# An antibody Fv against a Paenibacillus HxlR family regulator

The binder covers two loops and the neighbouring helix and strand surfaces of a DNA-binding HxlR family transcriptional regulator from an unclassified Paenibacillus. Arginines lie here beside exposed proline, tryptophan and methionine side chains.

Target sequence: MYCAKSQTKFEKAMAIISTRWCVLIVYQLLLGPRRFSEIESAIHISSRLLTERLKYLEHEGIVKHDWMRYSLTKKGLAMEDTIRNIENWAIN

Starting Fv: VH: QVQLLQGGAGLLKPSETLSLTCAVYGGSFGSYVYSWIRQPPGKGLEWIGEIHANGRTTYNPSLESRISISVDTSKNQVFLRVRFVTAADTAVYFCSGSNIDDDPNLDPDIWGQGTMVTVSS VL: DIVMTQSPLSLPVTPGEPASISCRSSQSLVEALNRQMLVWYLQKPGQAPHLLIYLASERASGVPGRFSGSGSGTDFTLKISRVEVEDVGVYYCMQPKQLPETFGQGTKLEIK

Modelled complex:
């Protein structure tokens, strides 16, 4: 049995970013804090997938939850420029 | 501590526009999402809608066509307008705030004292 | 809309005795990380509602220890271990999971 090699910093970042739903969730939360159902309806994701993605993003320190809503952490907010650049690239 | 003080009209005729104000004191205006909730006399509570400090709103679909919620961040005020009122809009109207900040000194949930609005028949 | 159903609607109690209020939702209130999206409010006479319990079981700051919340999924309970005169008012459960936020009908707690 071969041991898996540790991932580079870039490979870890790409695991987060390359998952379609993760970036779309972060994009929604750049608009401000949102309830689960608000995210679910805005990006048309199933409840099961949204649950899985939010658990992952919370574990990665990108998303947090108060007593009502999901919001971005400081780490999550730091993705804003990257997401805006992707958006600008797609328009142009 | 952060407090909500309500103002606005109390007695209206049918078809008029209800306008209510919720003033936020004690700083930290951007630390809360603000909601309007109403309670007809002797009845339960109905959520009207909410607004974020950046102006983003979400409304109860049952009222969406008749309501608007807005903010004036320079005055730390939140507003509710309800167009084309009827007797069914008679209620006590509350504004409330739900904390979105990590500051442990801020209350997670704050409410105004309510404004009684009566629409004549 | 998620329908919230409370029982009883009227709850006369003797001070010093326990009280229990039930709340049922028409849909599961479970969210990610097993969060139970259920809130309890107390509205004392002539006042705005104030937060008692959030996430089904977490007491808000300043709420006496005699108040406790429990339950999961669609069935929730608020308990007061020993009712005091200042506990009179109307108790509401509320769900913030799905918009619009919806409230139970209320349970009026009165002293006998």
């Amino acid at each position: 049995m071969y041991c898996a090699k540790s991932q580079t910093k870039f490979e870890k970042a790409m695991a987060i970013i390359s998952t379609r739903w993760c970036v779309l969730i972060v994009y929604q939360l750049l608009l401000g804090p949102r309830r689960f159902s608000e995210i679910e309806s805005a990006i048309h994701i199933s409840s099961r997938l949204l649950t899985e993605r939010l658990k992952y993003l919370e574990h990665e320190g990108i998303v947090k939850h108060d007593w009502m809503r999901y919001s971005l952490t400081k780490k999550g907010l730091a993705m804003e420029d990257t997401i805006r650049n992707i958006e600008n690239w797609a328009i142009n | 501590q952060v407090q909500l003080l309500q103002g606005g009209a109390g007695l209206l005729k049918p078809s008029e526009t209800l306008s209510l104000t919720c003033a936020v004191y004690g700083g930290s205006f951007g630390s809360y999402v603000y909601s309007w909730i109403r309670q007809p006399p002797g009845k339960g509570l109905e959520w009207i809608g909410e607004i974020h400090a950046n102006g983003r709103t979400t409304y109860n679909p049952s009222l969406e066509s008749r309501i608007s919620i807005s903010v004036d961040t320079s005055k730390n005020q939140v507003f509710l307008r309800v167009r084309f009122v009827t007797a069914a809009d008679t209620a006590v109207y509350f504004c409330s705030g739900s904390n979105i900040d990590d500051d442990p000194n801020l209350d997670p949930d704050i409410w105004g004292q309510g404004t009684m609005v009566t629409v004549s028949s | 809309d998620i329908v919230m159903t409370q029982s009883p609607l009227s709850l006369p109690v003797t001070p010093g005795e326990p009280a229990s209020i039930s709340c049922r939702s028409s849909q599961s209130l479970v969210e990610a990380l097993n969060r139970q999206m259920l809130v309890w409010y107390l509205q004392k006479p002539g006042q705005a509602p104030h937060l008692l319990i959030y996430l089904a079981s977490e007491r808000a700051s300043g709420v006496p220890g005699r108040f406790s919340g429990s339950g999961s999924g669609t069935d929730f309970t608020l308990k007061i271990s020993r009712v005091e005169v200042e506990d009179v008012g109307v108790y509401y459960c509320m769900q913030p999971k799905q918009l619009p936020e919806t409230f139970g009908q209320g349970t009026k707690l009165e002293i006998k």

HC and LC denote the binder's heavy and light chains, each numbered sequentially. All structures, and all verdicts on whether a mutation helps, harms or preserves binding, are computed rather than measured. Each mutant is built from and compared with the incumbent, the best design so far.

## CDR-H3 and CDR-L1

HC Pro108 to Phe scores below the starting design. The proline only grazes target Trp67, and the mutant cannot be placed reliably. Proline may help shape CDR-H3, but the contacts offer no explanation.

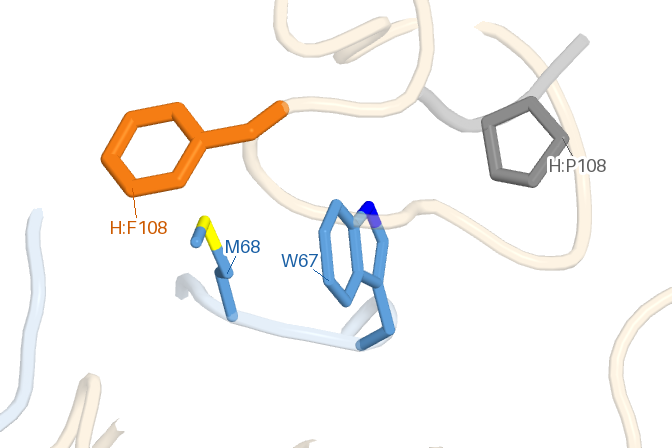
HC Pro108 to Phe, overlaid on the earlier pose near target Trp67 and Met68, with the old side chain gray, the new orange and target residues blue. Here and below, any dashes link polar atoms that lie close in one sampled model; the discussion ignores those that don't recur across predictions.

HC Pro108 to Leu with LC Leu33 to Glu is predicted to bind worse. LC Leu33 rests against target Lys55 and Glu58; the mutant's contacts are uncertain because its pose is unreliable. Loss of the proline, shared with the previous mutant, is a possible cause.

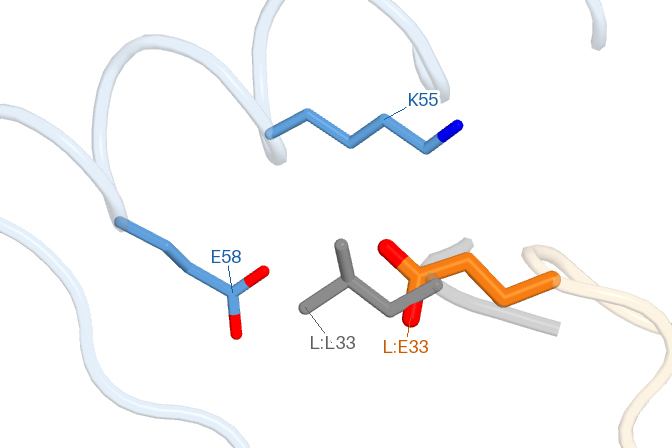
LC Leu33 to Glu beside target Lys55 and Glu58.

## CDR-H2 and CDR-L3

HC Asn54 to Arg is predicted to bind far more tightly and becomes the incumbent. The asparagine hardly reaches target Leu31. Arginine lies along target Leu31 and Leu77, hydrogen-bonds to the Leu30 backbone and forms a salt bridge with Glu80. Its long stem and charged tip seem to suit leucines bordered by an acid, outweighing losses elsewhere, including the bridge from HC Asp102 to target Lys64.

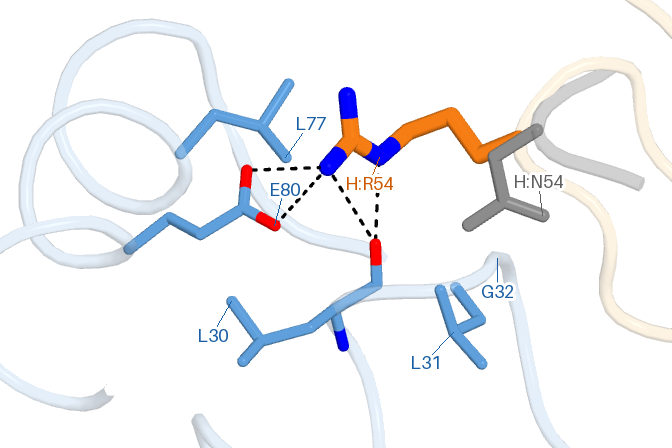
HC Asn54 to Arg among target Leu30, Leu31, Leu77 and Glu80, with the earlier binder overlaid on the mutant's pose.

HC His52 to Asn with LC Leu99 to Ala scores far below the incumbent. HC Asn52 keeps target Pro33 but trades contact with Gly32 for a hydrogen bond to the Leu31 backbone, while HC Arg54 leaves its leucines. LC Ala99 gives up most of leucine's packing against target Arg35 and Glu38. Either mutation could be responsible.

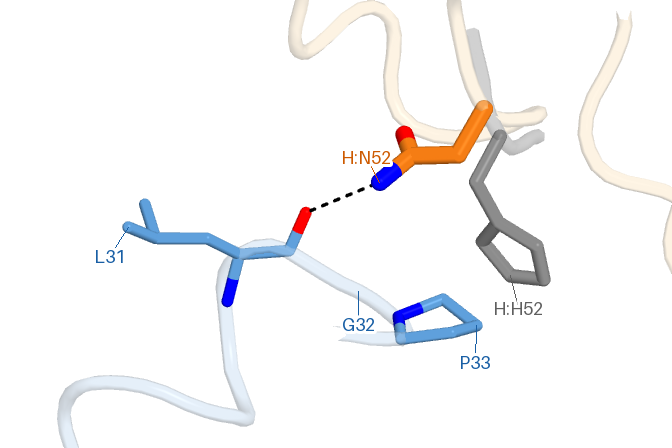
HC His52 to Asn beside target Leu31, Gly32 and Pro33.

With LC Leu99 to Tyr alone, predicted binding is much weaker. No dependable pose emerges; perhaps the ring is too bulky for the space leucine fills against target Arg35 and Glu38.

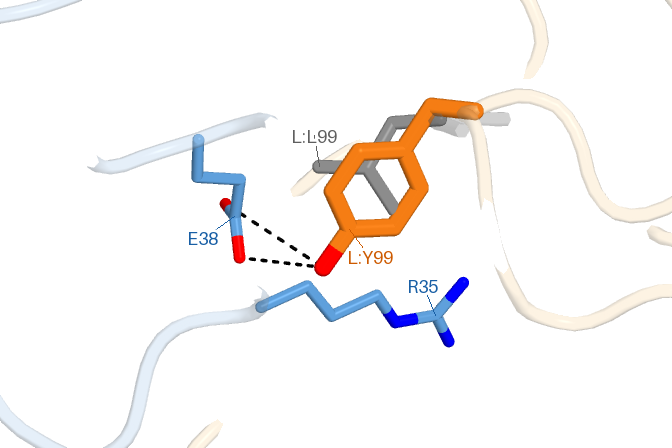
LC Leu99 to Tyr beside target Arg35 and Glu38.

HC Glu50 to Asp is predicted to bind worse. The salt bridges to target Arg35 and Arg69 persist, the acid no longer sits close to target Glu38, and HC Thr58 gains a hydrogen bond to that residue. These contacts do not explain the decline, though a shorter acid might bridge with poorer geometry.

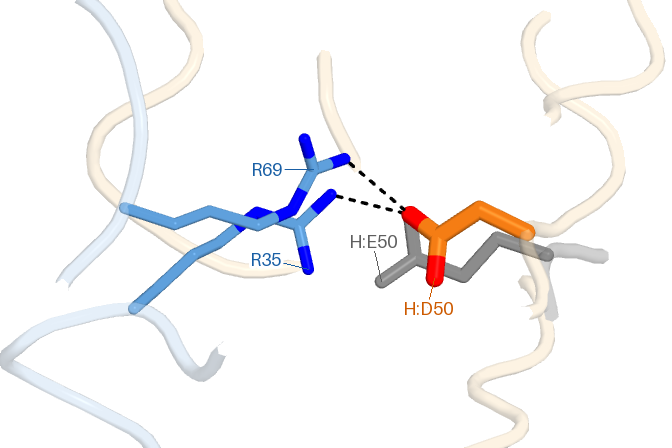
HC Glu50 to Asp with target Arg35 and Arg69.

Changing HC Arg54 to Asn and HC Arg56 to Asn gives a mutant that scores below the incumbent. HC Asn54 bonds to the target Leu31 backbone but lacks arginine's leucine packing and bridge to Glu80. HC Asn56 still touches target Leu31, yet loses the hydrogen bonds to the Gln28 and Leu31 backbones. The earlier single mutation suggests that losing HC Arg54 contributes.

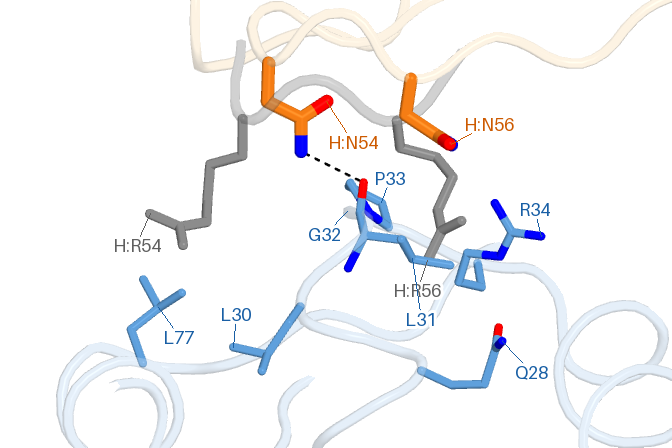
HC Arg54 to Asn and HC Arg56 to Asn near target Gln28, Leu30, Leu31, Arg34 and Leu77.

## Around target Leu31, Lys55 and Arg35

HC Arg56 to Gly with LC Leu33 to Glu is predicted to bind better, and both mutations carry forward. Glycine keeps the backbone-to-backbone hydrogen bond with target Leu31 while removing a positive charge beside target Arg34. LC Glu33 settles against target Lys55, which leucine only brushes in the incumbent, although it also nears target Glu58. Better charge matching at either site could account for the gain.

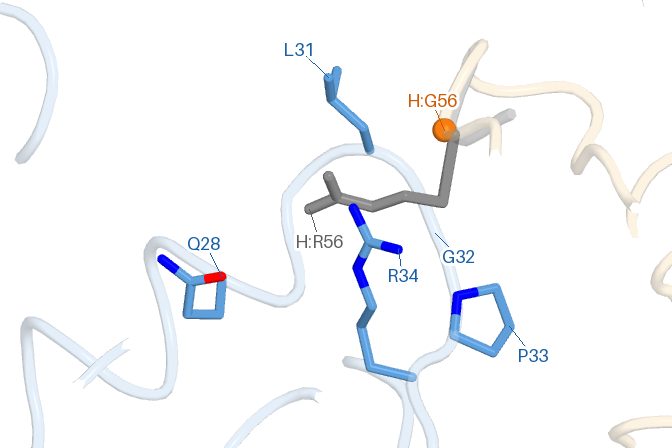
HC Arg56 to Gly near target Gln28, Leu31 and Arg34.

Predicted binding weakens when HC Arg54 to Asn accompanies LC Leu99 to Ala. Asparagine retains the hydrogen bond to the target Leu30 backbone but loses Leu31, Leu77 and Glu80, and alanine scarcely reaches target Arg35 and Glu38. A new salt bridge from LC Glu101 to target Arg69 apparently fails to compensate for the shortened side chains.

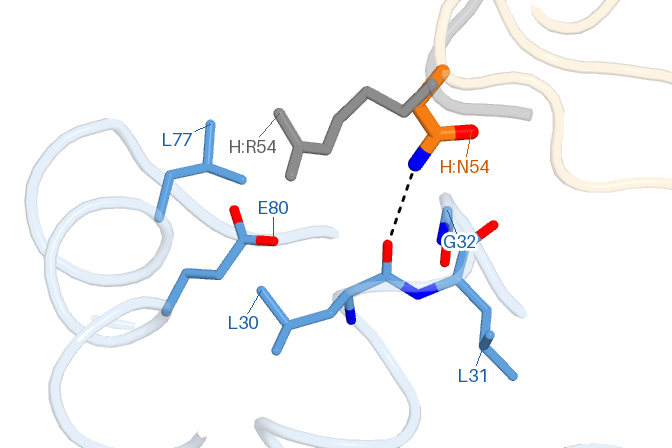
HC Arg54 to Asn among target Leu30, Leu31, Leu77 and Glu80.

HC Thr58 to His with HC Ile100 to Leu scores far below the incumbent. Histidine keeps threonine's hydrogen bond to target Glu38 but drops that to Arg34; leucine, like isoleucine, rests on target Pro33. HC His52, Arg54 and Gly56 also lose contacts with target Leu31 or Gly32. The larger histidine may unsettle CDR-H2, though its effect is not isolated.

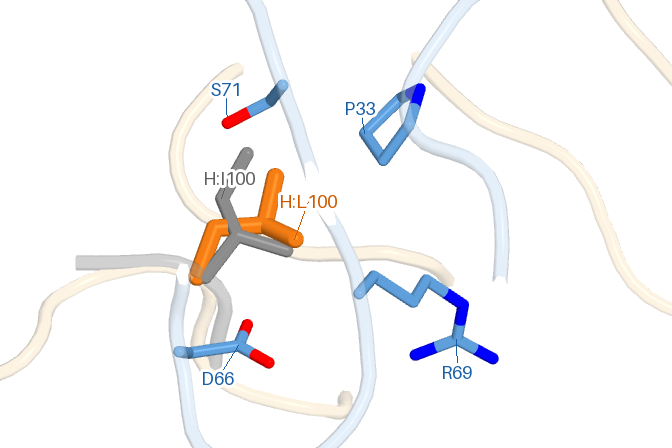
HC Ile100 to Leu near target Pro33, Asp66, Arg69 and Ser71.

The pair HC Gly55 to Ala and HC Gly56 to Met is predicted to bind more weakly. Alanine makes no lasting contact where glycine skims target Leu31. Methionine lies against that leucine, but the backbone hydrogen bond disappears, as does HC Arg54's packing there. The glycines may permit a turn that fits closely to the target.

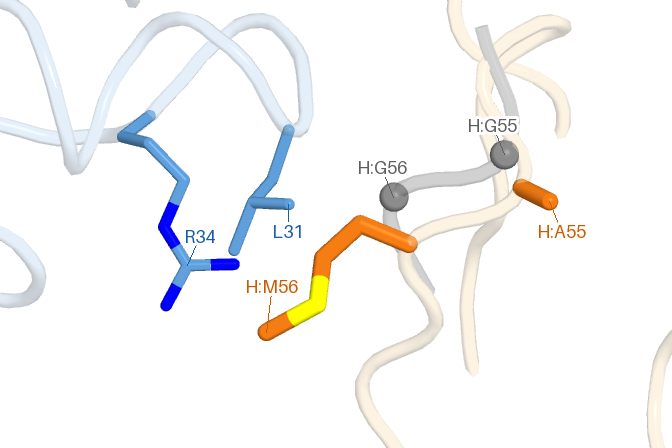
HC Gly55 to Ala and HC Gly56 to Met beside target Leu31 and Arg34.

## Across the target's two loops

HC Val33 to Asp with LC Pro96 to Val is predicted to bind far worse. Aspartate exchanges valine's packing on target Pro33 and Arg69 for a salt bridge to Arg69, while HC Glu50 loses its own bridge to that arginine. LC Val96 keeps target Met68 but loses Trp67 and the backbone hydrogen bond to Arg35. The pose shifts, suggesting that one or both original residues help seat the Fv.

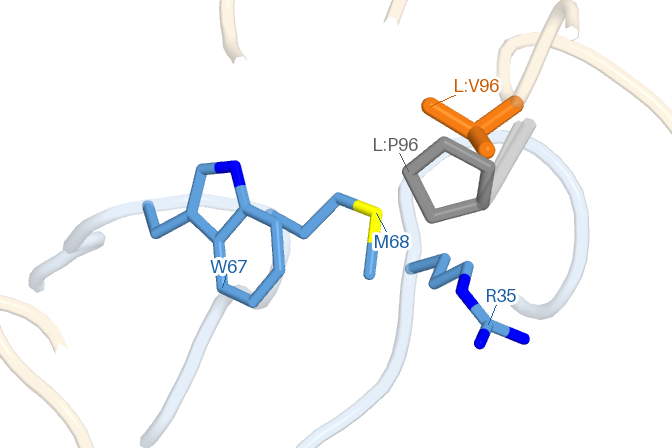
LC Pro96 to Val with target Arg35, Trp67 and Met68.

Together, HC Thr58 to Ser and HC Ser98 to Gln score above the incumbent, and this mutant replaces it. HC Ser58 preserves the hydrogen bonds to target Arg34 and Glu38, and the adjacent HC Thr57 backbone gains a bond to target Arg34. Glutamine still bonds to target Arg69 and is long enough to lie against Met68. Added contact with the polar pairings intact plausibly helps, but credit cannot be divided.

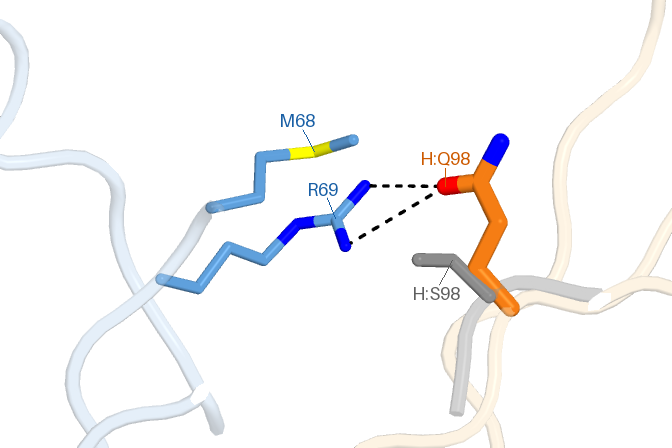
HC Ser98 to Gln beside target Met68 and Arg69.

## The interface rim and CDR-L3

HC Gly55 to Asp scores below the incumbent. Both residues only skim target Leu31, so contacts leave the result unexplained. As with alanine here, a side chain may restrict a turn that favors glycine.

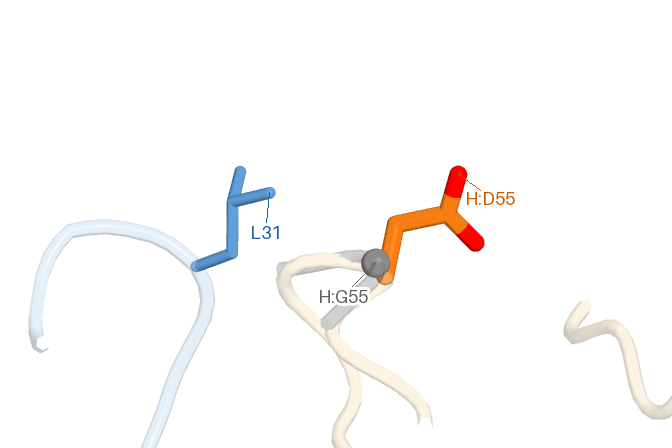
HC Gly55 to Asp beside target Leu31.

HC Asp102 to Ser with HC Asn105 to Asp leaves predicted binding about the same, so the incumbent stays. Neither CDR-H3 position holds a persistent target contact before or after, which probably explains the tolerance.

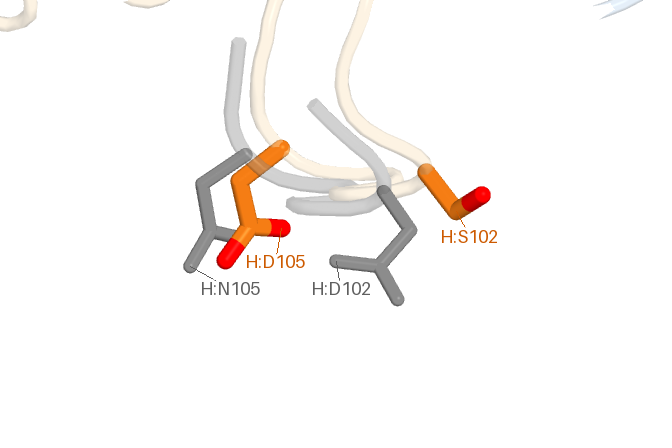
HC Asp102 to Ser and HC Asn105 to Asp, with no target residue near enough to draw.

HC Leu106 to Glu with LC Leu99 to Val scores roughly level with the incumbent and is not kept. Neither residue at HC position 106 engages the target steadily. Valine maintains leucine's packing on target Arg35 and Glu38, and LC Glu101 gains a bridge to target Arg69. A smaller branched side chain appears sufficient here.

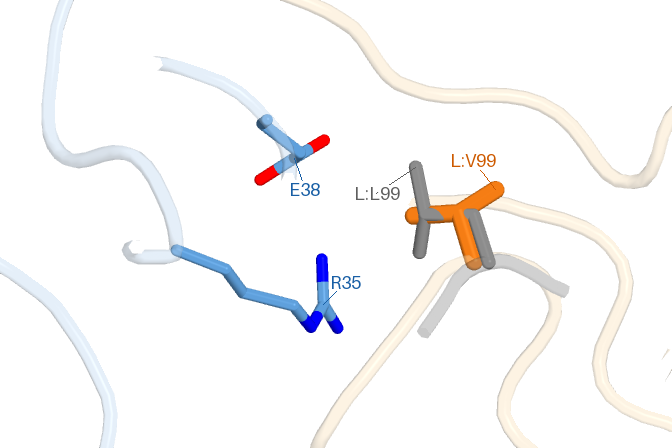
LC Leu99 to Val beside target Arg35 and Glu38.

## The whole interface

The best design carries HC Asn54 to Arg, HC Arg56 to Gly, HC Thr58 to Ser, HC Ser98 to Gln and LC Leu33 to Glu. It is predicted to bind far better than the start, with a confidently modelled interface.

Final Fv: VH: QVQLLQGGAGLLKPSETLSLTCAVYGGSFGSYVYSWIRQPPGKGLEWIGEIHARGGTSYNPSLESRISISVDTSKNQVFLRVRFVTAADTAVYFCSGQNIDDDPNLDPDIWGQGTMVTVSS VL: DIVMTQSPLSLPVTPGEPASISCRSSQSLVEAENRQMLVWYLQKPGQAPHLLIYLASERASGVPGRFSGSGSGTDFTLKISRVEVEDVGVYYCMQPKQLPETFGQGTKLEIK

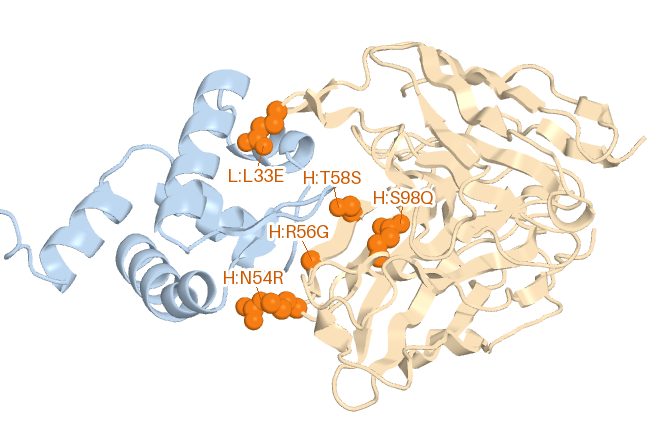
The final complex, with the target pale blue, the binder pale orange and side chains that differ from the start as orange spheres.

The predictions most clearly favor arginine at HC position 54, spanning target Leu31 and Leu77 to reach Glu80. Nearby they favor glycines at HC 55 and 56 and a small hydroxyl side chain at HC 58. HC Gln98 suits target Met68 and Arg69, and LC Glu33 forms a salt bridge with target Lys55 in the final model. The preferences at HC 56, 58 and 98 and LC 33 rest on paired mutations.

Acids meet the central target arginines: HC Glu50 pairs with target Arg35 and Arg69, and LC Glu101 with target Arg35. HC Val33, His52 and Ile100 cover target Pro33, while LC Met37, Val39, Tyr54, Leu55 and Pro96 give target Trp67 a largely nonpolar surround. LC 99 fares best with a medium aliphatic side chain.

The predictions argue against shortening HC Arg54 or Glu50, replacing HC Pro108 with a large hydrophobic residue, adding a side chain at HC Gly55, or placing tyrosine at LC 99.